# Side-chain changes in a minibinder for a DUF2505 protein

The target is a DUF2505 domain-containing protein from Gammaproteobacteria.

Target sequence: MKIKVLHQYAQAVETVFGLFHDPAFMKAKYAGIGARNIEVLECAGSEGRYTVKVKREVPADVPSLLKKFLSPWNTLVQSETWEGKAGGPYRCKLSIEIAAVPVSIGGIMELRSEGAGCVNDVQLEIKCGIPLIGGKLADFVGGDAGKATQAEYEFIRAHLAGA

Starting minibinder: MRRLRRELRRLADDPNLTPARLRRFARRAVRAIRALAERLRRSSDPDAREFAREFLGAARAWDRYVDGEEDQDDDQVIKALALLLKIAYHYEQ

Every structure and binding outcome described here was computed rather than measured.

## Step 1

Three binder substitutions came together: phenylalanine 55 to asparagine, alanine 61 to methionine and leucine 84 to proline. Ala61 lay against target Pro131, while Leu84 touched target Leu132 and Phe55 grazed it.

The variant was predicted to bind much more weakly, so the starting design remained the reference. All three positions kept their partners, but binder Gln72, Val77 and Tyr91 lost contacts. Proline within helix 4 is a plausible cause, though it was not tested alone.

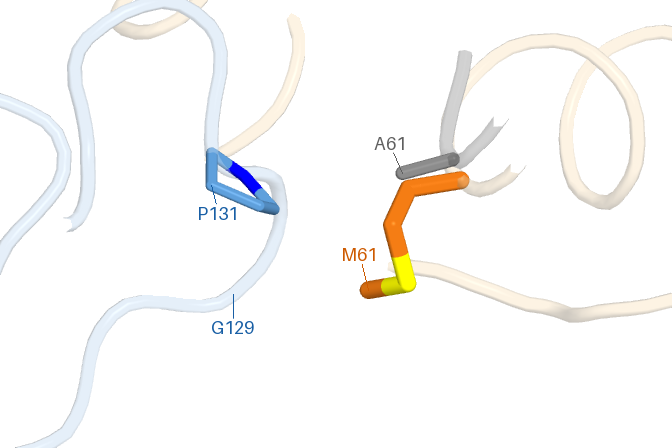
Alanine 61 to methionine near Gly129 and Pro131, with the old side chain gray, the new one orange and target residues blue. The close-ups each come from a single predicted structure, whose polar contacts are dashed; only those that persist from model to model count as bonds in the text.

## Step 2

This step changed tyrosine 89 to glutamate. Tyr89, in helix 4, had no consistent target contact.

Tighter binding was predicted, and the variant became the reference. Glu89 made no consistent contact either, and binder Val77 lost touch with target Ile130, so the contacts do not explain the gain.

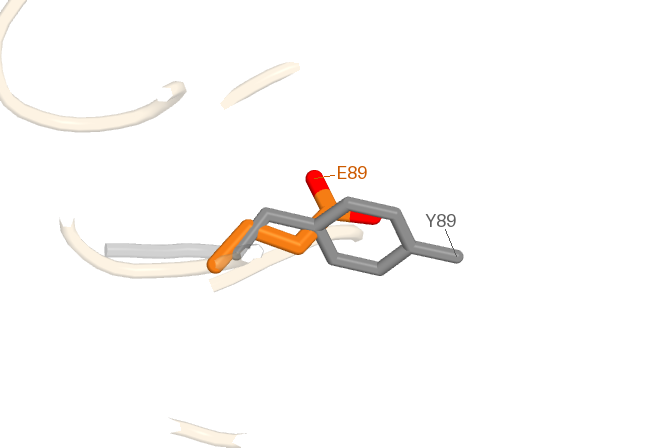
Tyrosine 89 to glutamate, with no target residue near enough to draw.

## Step 3

The substitution was glutamine 76 to methionine. Gln76, in helix 4, touched target Pro102 and hydrogen-bonded to the backbone of Val103.

Predicted binding was essentially unchanged, and the reference stood. Met76 rested against target Pro102, Val103 and Ser104, perhaps offsetting the lost hydrogen bond with broader packing.

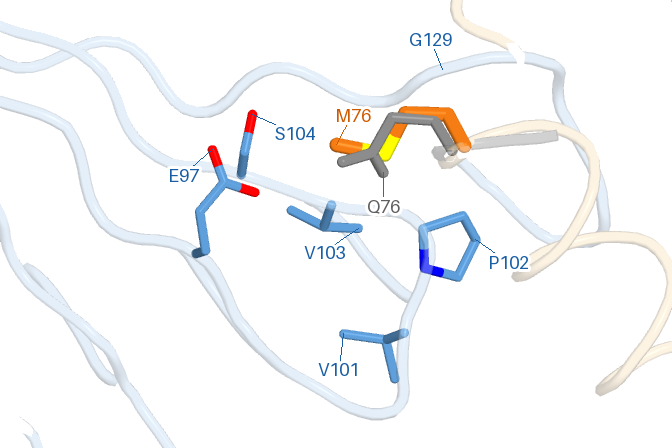
Glutamine 76 to methionine beside target Pro102, Val103 and Ser104.

## Step 4

This step combined glutamine 72 to tyrosine, glutamine 76 to asparagine and isoleucine 87 to leucine. Gln72, in a loop, touched target Gly129 and Ile130; Gln76 met Pro102 and Val103; Ile87 lay on Phe69.

The combination was predicted to bind far more weakly and was dropped. All three positions kept those partners, and Leu87 also reached target Leu66, leaving no evident explanation.

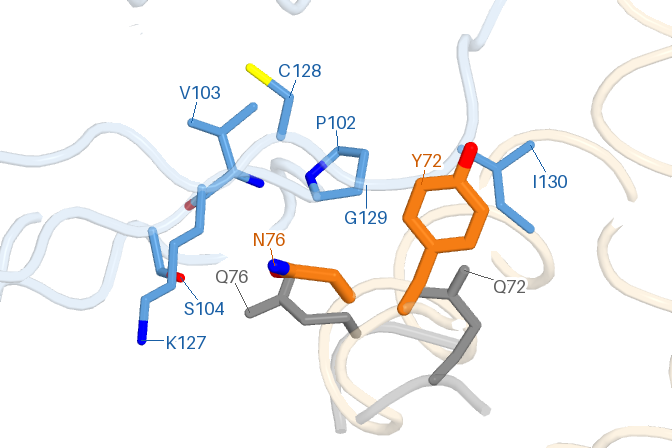
Glutamine 76 to asparagine and glutamine 72 to tyrosine near target Pro102, Val103, Gly129 and Ile130.

## Step 5

Next came lysine 79 to tyrosine, in helix 4. Lys79 hydrogen-bonded to the backbone of target Ile98 and lay along Val101 and Pro102.

This design was predicted to bind more weakly, so Lys79 stayed. Tyr79 touched target Ala100, Val101, Pro102 and Ile130, but the hydrogen bond disappeared and the binder shifted. A rigid ring probably could not replace lysine's flexible stem and polar tip.

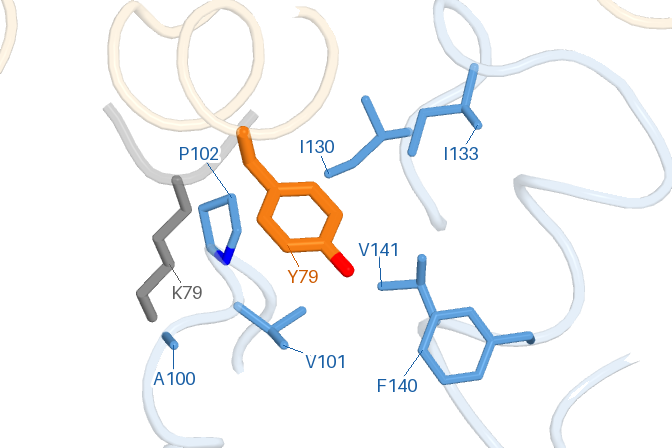
Lysine 79 to tyrosine among target Ala100, Val101, Pro102 and Ile130.

## Step 6

The substitution was tyrosine 91 to arginine. Tyr91, late in helix 4, rested on target Phe69.

Much weaker binding was predicted, and the reference held. Arg91 lost the aromatic contact and sat close to target Lys68, where the two positive charges likely repelled each other.

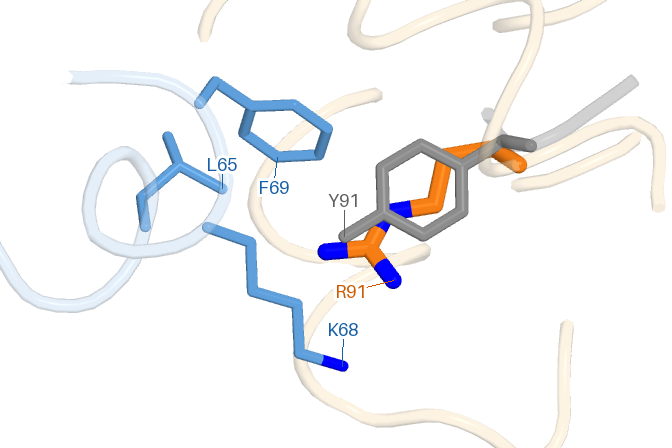
Tyrosine 91 to arginine near target Leu65, Lys68 and Phe69.

## Step 7

This step joined glutamine 72 to leucine, glutamine 76 to isoleucine and alanine 80 to valine. Gln72 touched target Gly129 and Ile130, Gln76 met Pro102 and Val103, and Ala80, in helix 4, faced Pro102.

The variant was set aside, being predicted to bind much more weakly. Leu72 moved to target Leu132, Ile76 touched Val103 and Lys127, and Val80 added Leu132 and Ile133. Binder Glu54 lost its salt bridge to target Lys136. Together, the branched side chains may have disturbed the fit.

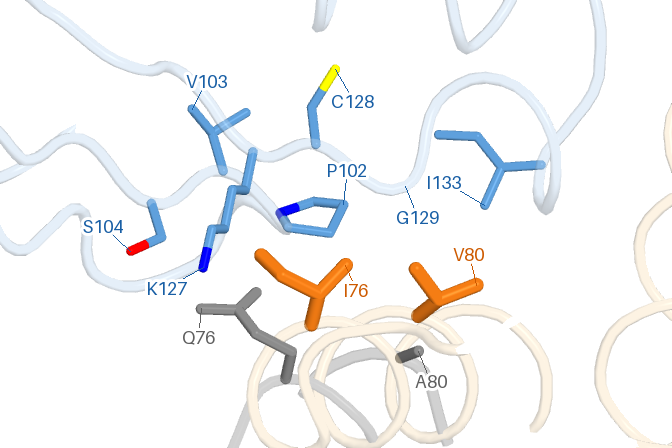
Glutamine 76 to isoleucine and alanine 80 to valine near target Pro102, Val103, Lys127 and Ile133.

## Step 8

Here the change was tyrosine 65 to phenylalanine, which removes only a hydroxyl. Binder Tyr65, in helix 3, touched target Ile130.

The prediction was for weaker binding, and tyrosine was kept. Phe65 met target Pro131 instead, and neighboring contacts were reshuffled, with binder Gln72 losing Ile130 and Leu84 losing Leu132. The hydroxyl may have helped position the ring.

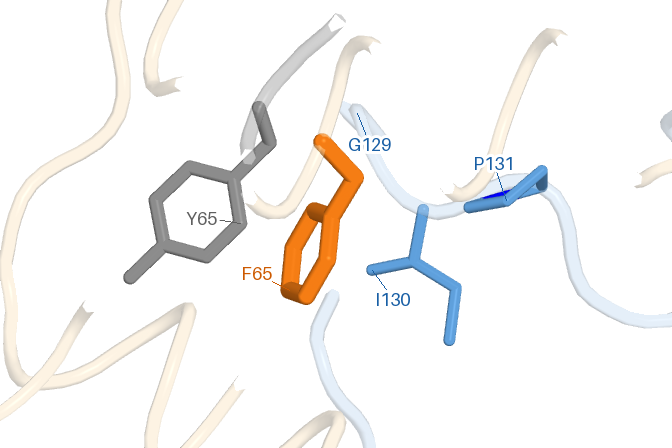
Tyrosine 65 to phenylalanine beside target Gly129, Ile130 and Pro131.

## Step 9

The substitution was glutamate 50 to tyrosine, in helix 3. Glu50 touched target Leu65 and formed a salt bridge with Lys136.

The variant was predicted to bind more tightly and replaced the reference. Tyr50 spanned target Leu65, Ile133 and Lys136, and binder Asp47 also reached Leu65. Covering this largely nonpolar patch apparently outweighed losing the salt bridges from both Glu50 and Glu54.

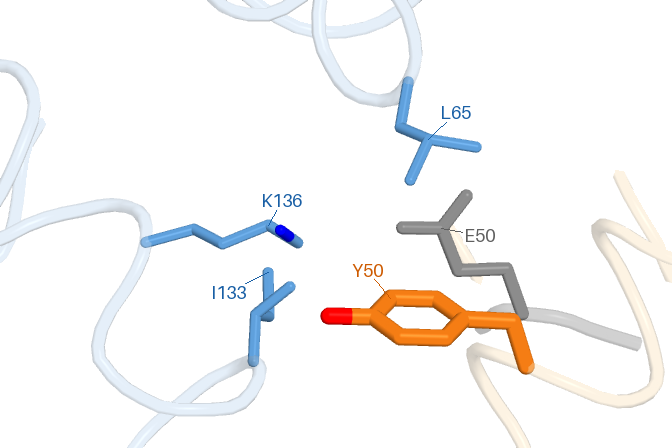
Glutamate 50 to tyrosine near target Leu65, Ile133 and Lys136.

## Step 10

One helical turn along came glutamate 54 to leucine. Glu54 lay against target Ile133 and hydrogen-bonded to the backbone of Gly134.

Leucine was predicted to make the design bind more weakly and was not kept. It still touched Ile133 but could not form the hydrogen bond, a likely reason for the decline. Binder Tyr50 also lost contact with target Lys136.

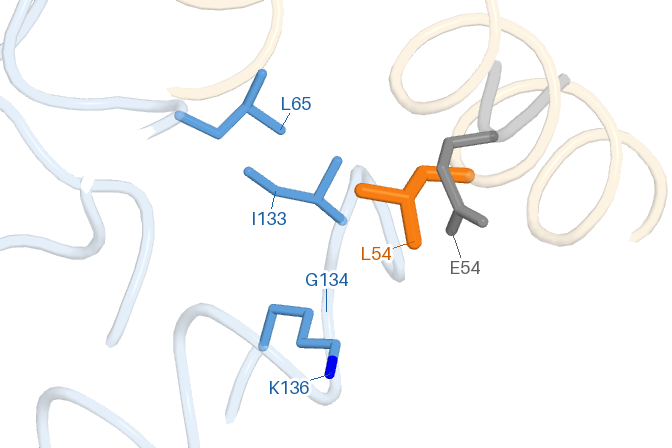
Glutamate 54 to leucine near target Ile133, Gly134 and Lys136.

## Step 11

This step changed alanine 58 to glycine. Ala58, in helix 3, sat against target Pro131.

Weaker binding was predicted, leaving the reference in place. Gly58 only brushed Pro131, and binder Gln72 lost its hold on target Gly129. Removing the methyl group probably loosened the packing, and glycine also tends to destabilize helices.

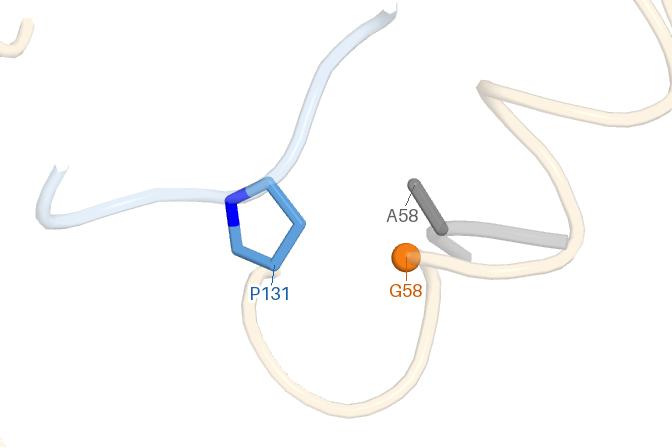
Alanine 58 to glycine opposite target Pro131.

## Step 12

The substitution was leucine 83 to tryptophan. Leu83, in helix 4, contacted target Leu70 and Leu137.

The design was predicted to bind far more weakly, so Leu83 remained. Trp83 touched target Leu66, Leu70 and Leu132 but no longer Leu137. Its large, flat ring may have fitted poorly among these leucines.

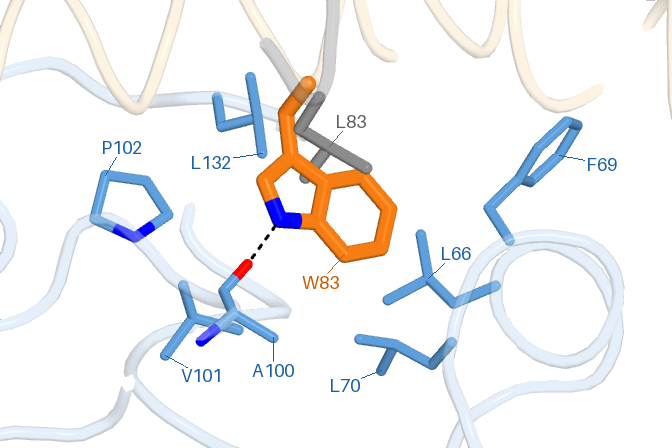
Leucine 83 to tryptophan among target Leu66, Leu70 and Leu132.

## Step 13

Next was histidine 90 to leucine. His90, in helix 4, lay against target Phe69.

This variant was predicted to bind much more weakly and was discarded. The model could not place it reliably on the target, so its contacts are unknown. A polar ring may suit this spot better than an aliphatic side chain.

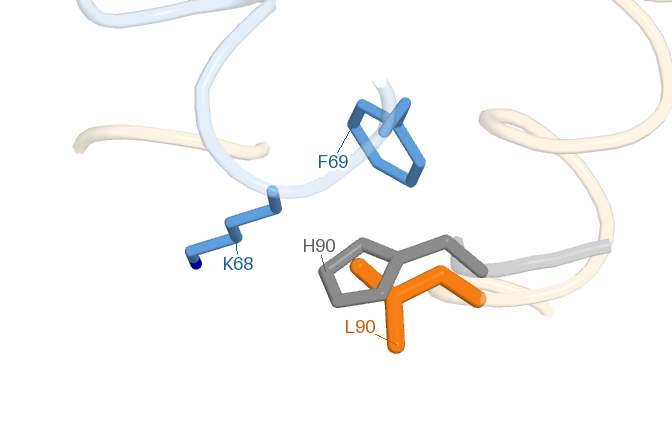
Histidine 90 to leucine, with target Lys68 and Phe69.

## Step 14

This step combined glutamate 54 to glutamine, alanine 80 to phenylalanine and lysine 86 to arginine. Glu54 met target Ile133 and Gly134, Ala80 faced Pro102, and Lys86, in helix 4, touched Phe69 and hydrogen-bonded to its backbone.

Far weaker binding was predicted, and none of the three was kept. Arg86 preserved both interactions, but Gln54 lost the Gly134 hydrogen bond. Phe80 additionally reached target Cys128 and Ile130, while binder Gln72 lost Gly129. Either the missing bond or crowding by Phe80 could have contributed.

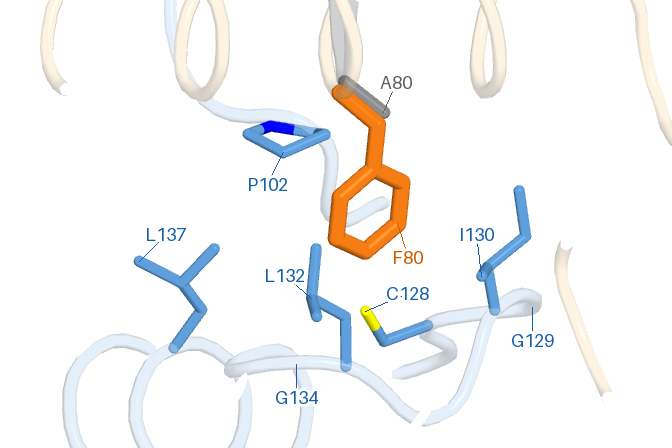
Alanine 80 to phenylalanine near target Pro102, Cys128 and Ile130.

## Step 15

The substitutions were glutamine 72 to tyrosine, glutamine 76 to methionine and leucine 84 to alanine. Gln72 touched target Ile130 and hydrogen-bonded to the Gly129 backbone, Gln76 met Pro102 and Val103, and Leu84 touched Leu132.

Predicted to bind more tightly, this variant became the reference. All three positions kept their partners, although both glutamine hydrogen bonds were gone. Binder Phe55 now packed against target Leu132, Trp62 hydrogen-bonded to the Pro131 backbone, and Tyr65 touched Ile130.

The smaller Ala84 may have let the target loop settle against helix 3. The credit cannot be assigned, however: Met76 alone had been neutral, and Tyr72 had also appeared in step 4's unfavorable combination.

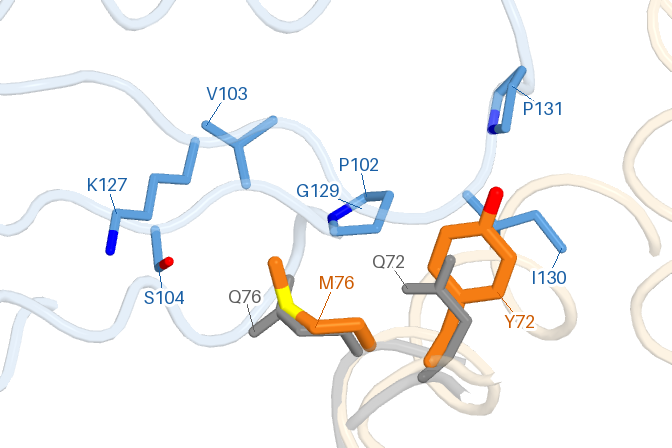
Glutamine 76 to methionine and glutamine 72 to tyrosine near target Pro102, Val103, Gly129 and Ile130.

## Step 16

This step joined alanine 80 to phenylalanine, lysine 86 to leucine and isoleucine 87 to valine. Ala80 faced target Pro102, while Lys86 and Ile87 both touched Phe69, the lysine also bonding to its backbone.

The variant was predicted to bind much more weakly, and the reference stood. Leu86 and Val87 still touched Phe69, but the hydrogen bond was lost. Phe80 extended to target Ile130, Leu132 and Ile133, while binder Trp62, Tyr65 and Tyr72 each lost an interaction with that loop. Crowding is plausible, though Phe80 was never tested alone.

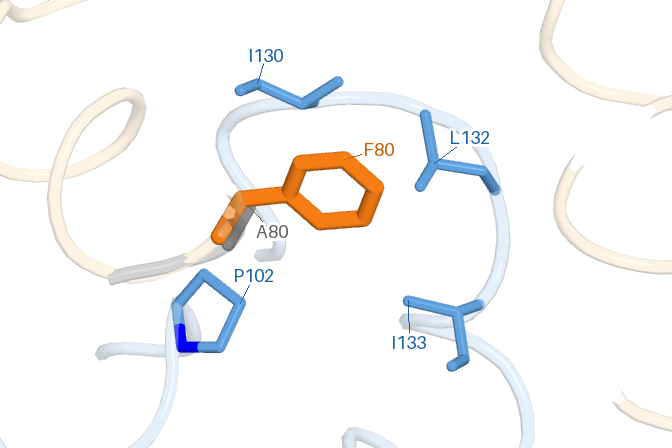
Alanine 80 to phenylalanine among target Pro102, Ile130, Leu132 and Ile133.

## The resulting design

The best design came from step 15 and carried Tyr50, Tyr72, Met76, Ala84 and Glu89. It was predicted to bind much more tightly than the starting design, with a confidently modelled interface.

Final sequence: MRRLRRELRRLADDPNLTPARLRRFARRAVRAIRALAERLRRSSDPDARYFAREFLGAARAWDRYVDGEEDYDDDMVIKALALALKIAEHYEQ

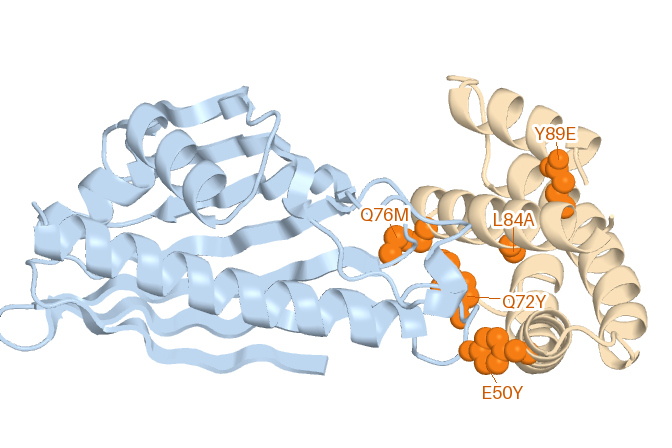
The final complex, with the target pale blue, the binder pale orange and side chains differing from the start as orange spheres.

## What this target wants from a binder

The predictions favored close packing around the target's Gly129 to Ile133 loop, shared by aromatic binder residues Phe51, Phe55, Trp62, Tyr65 and Tyr72 and small alanines at 58, 61 and 84. Tyrosine was preferred to glutamate at 50, over target Leu65, Ile133 and Lys136. At target Pro102, position 76 accepted glutamine or methionine, while every combination that enlarged Ala80 fared poorly.

Elsewhere, the predictions favored leucine at 83, Ile87 and His90 against target Phe69, and glutamate over tyrosine at 89, away from the interface. They also favored keeping Glu54, Lys79 and Lys86, which bonded to the backbones of target Gly134, Ile98 and Phe69, although the evidence for Lys86 came only from combinations.

The predictions argued against positive charge at 91 near target Lys68, large rings at 79 or 83, glycine at 58 and, less certainly, proline at 84.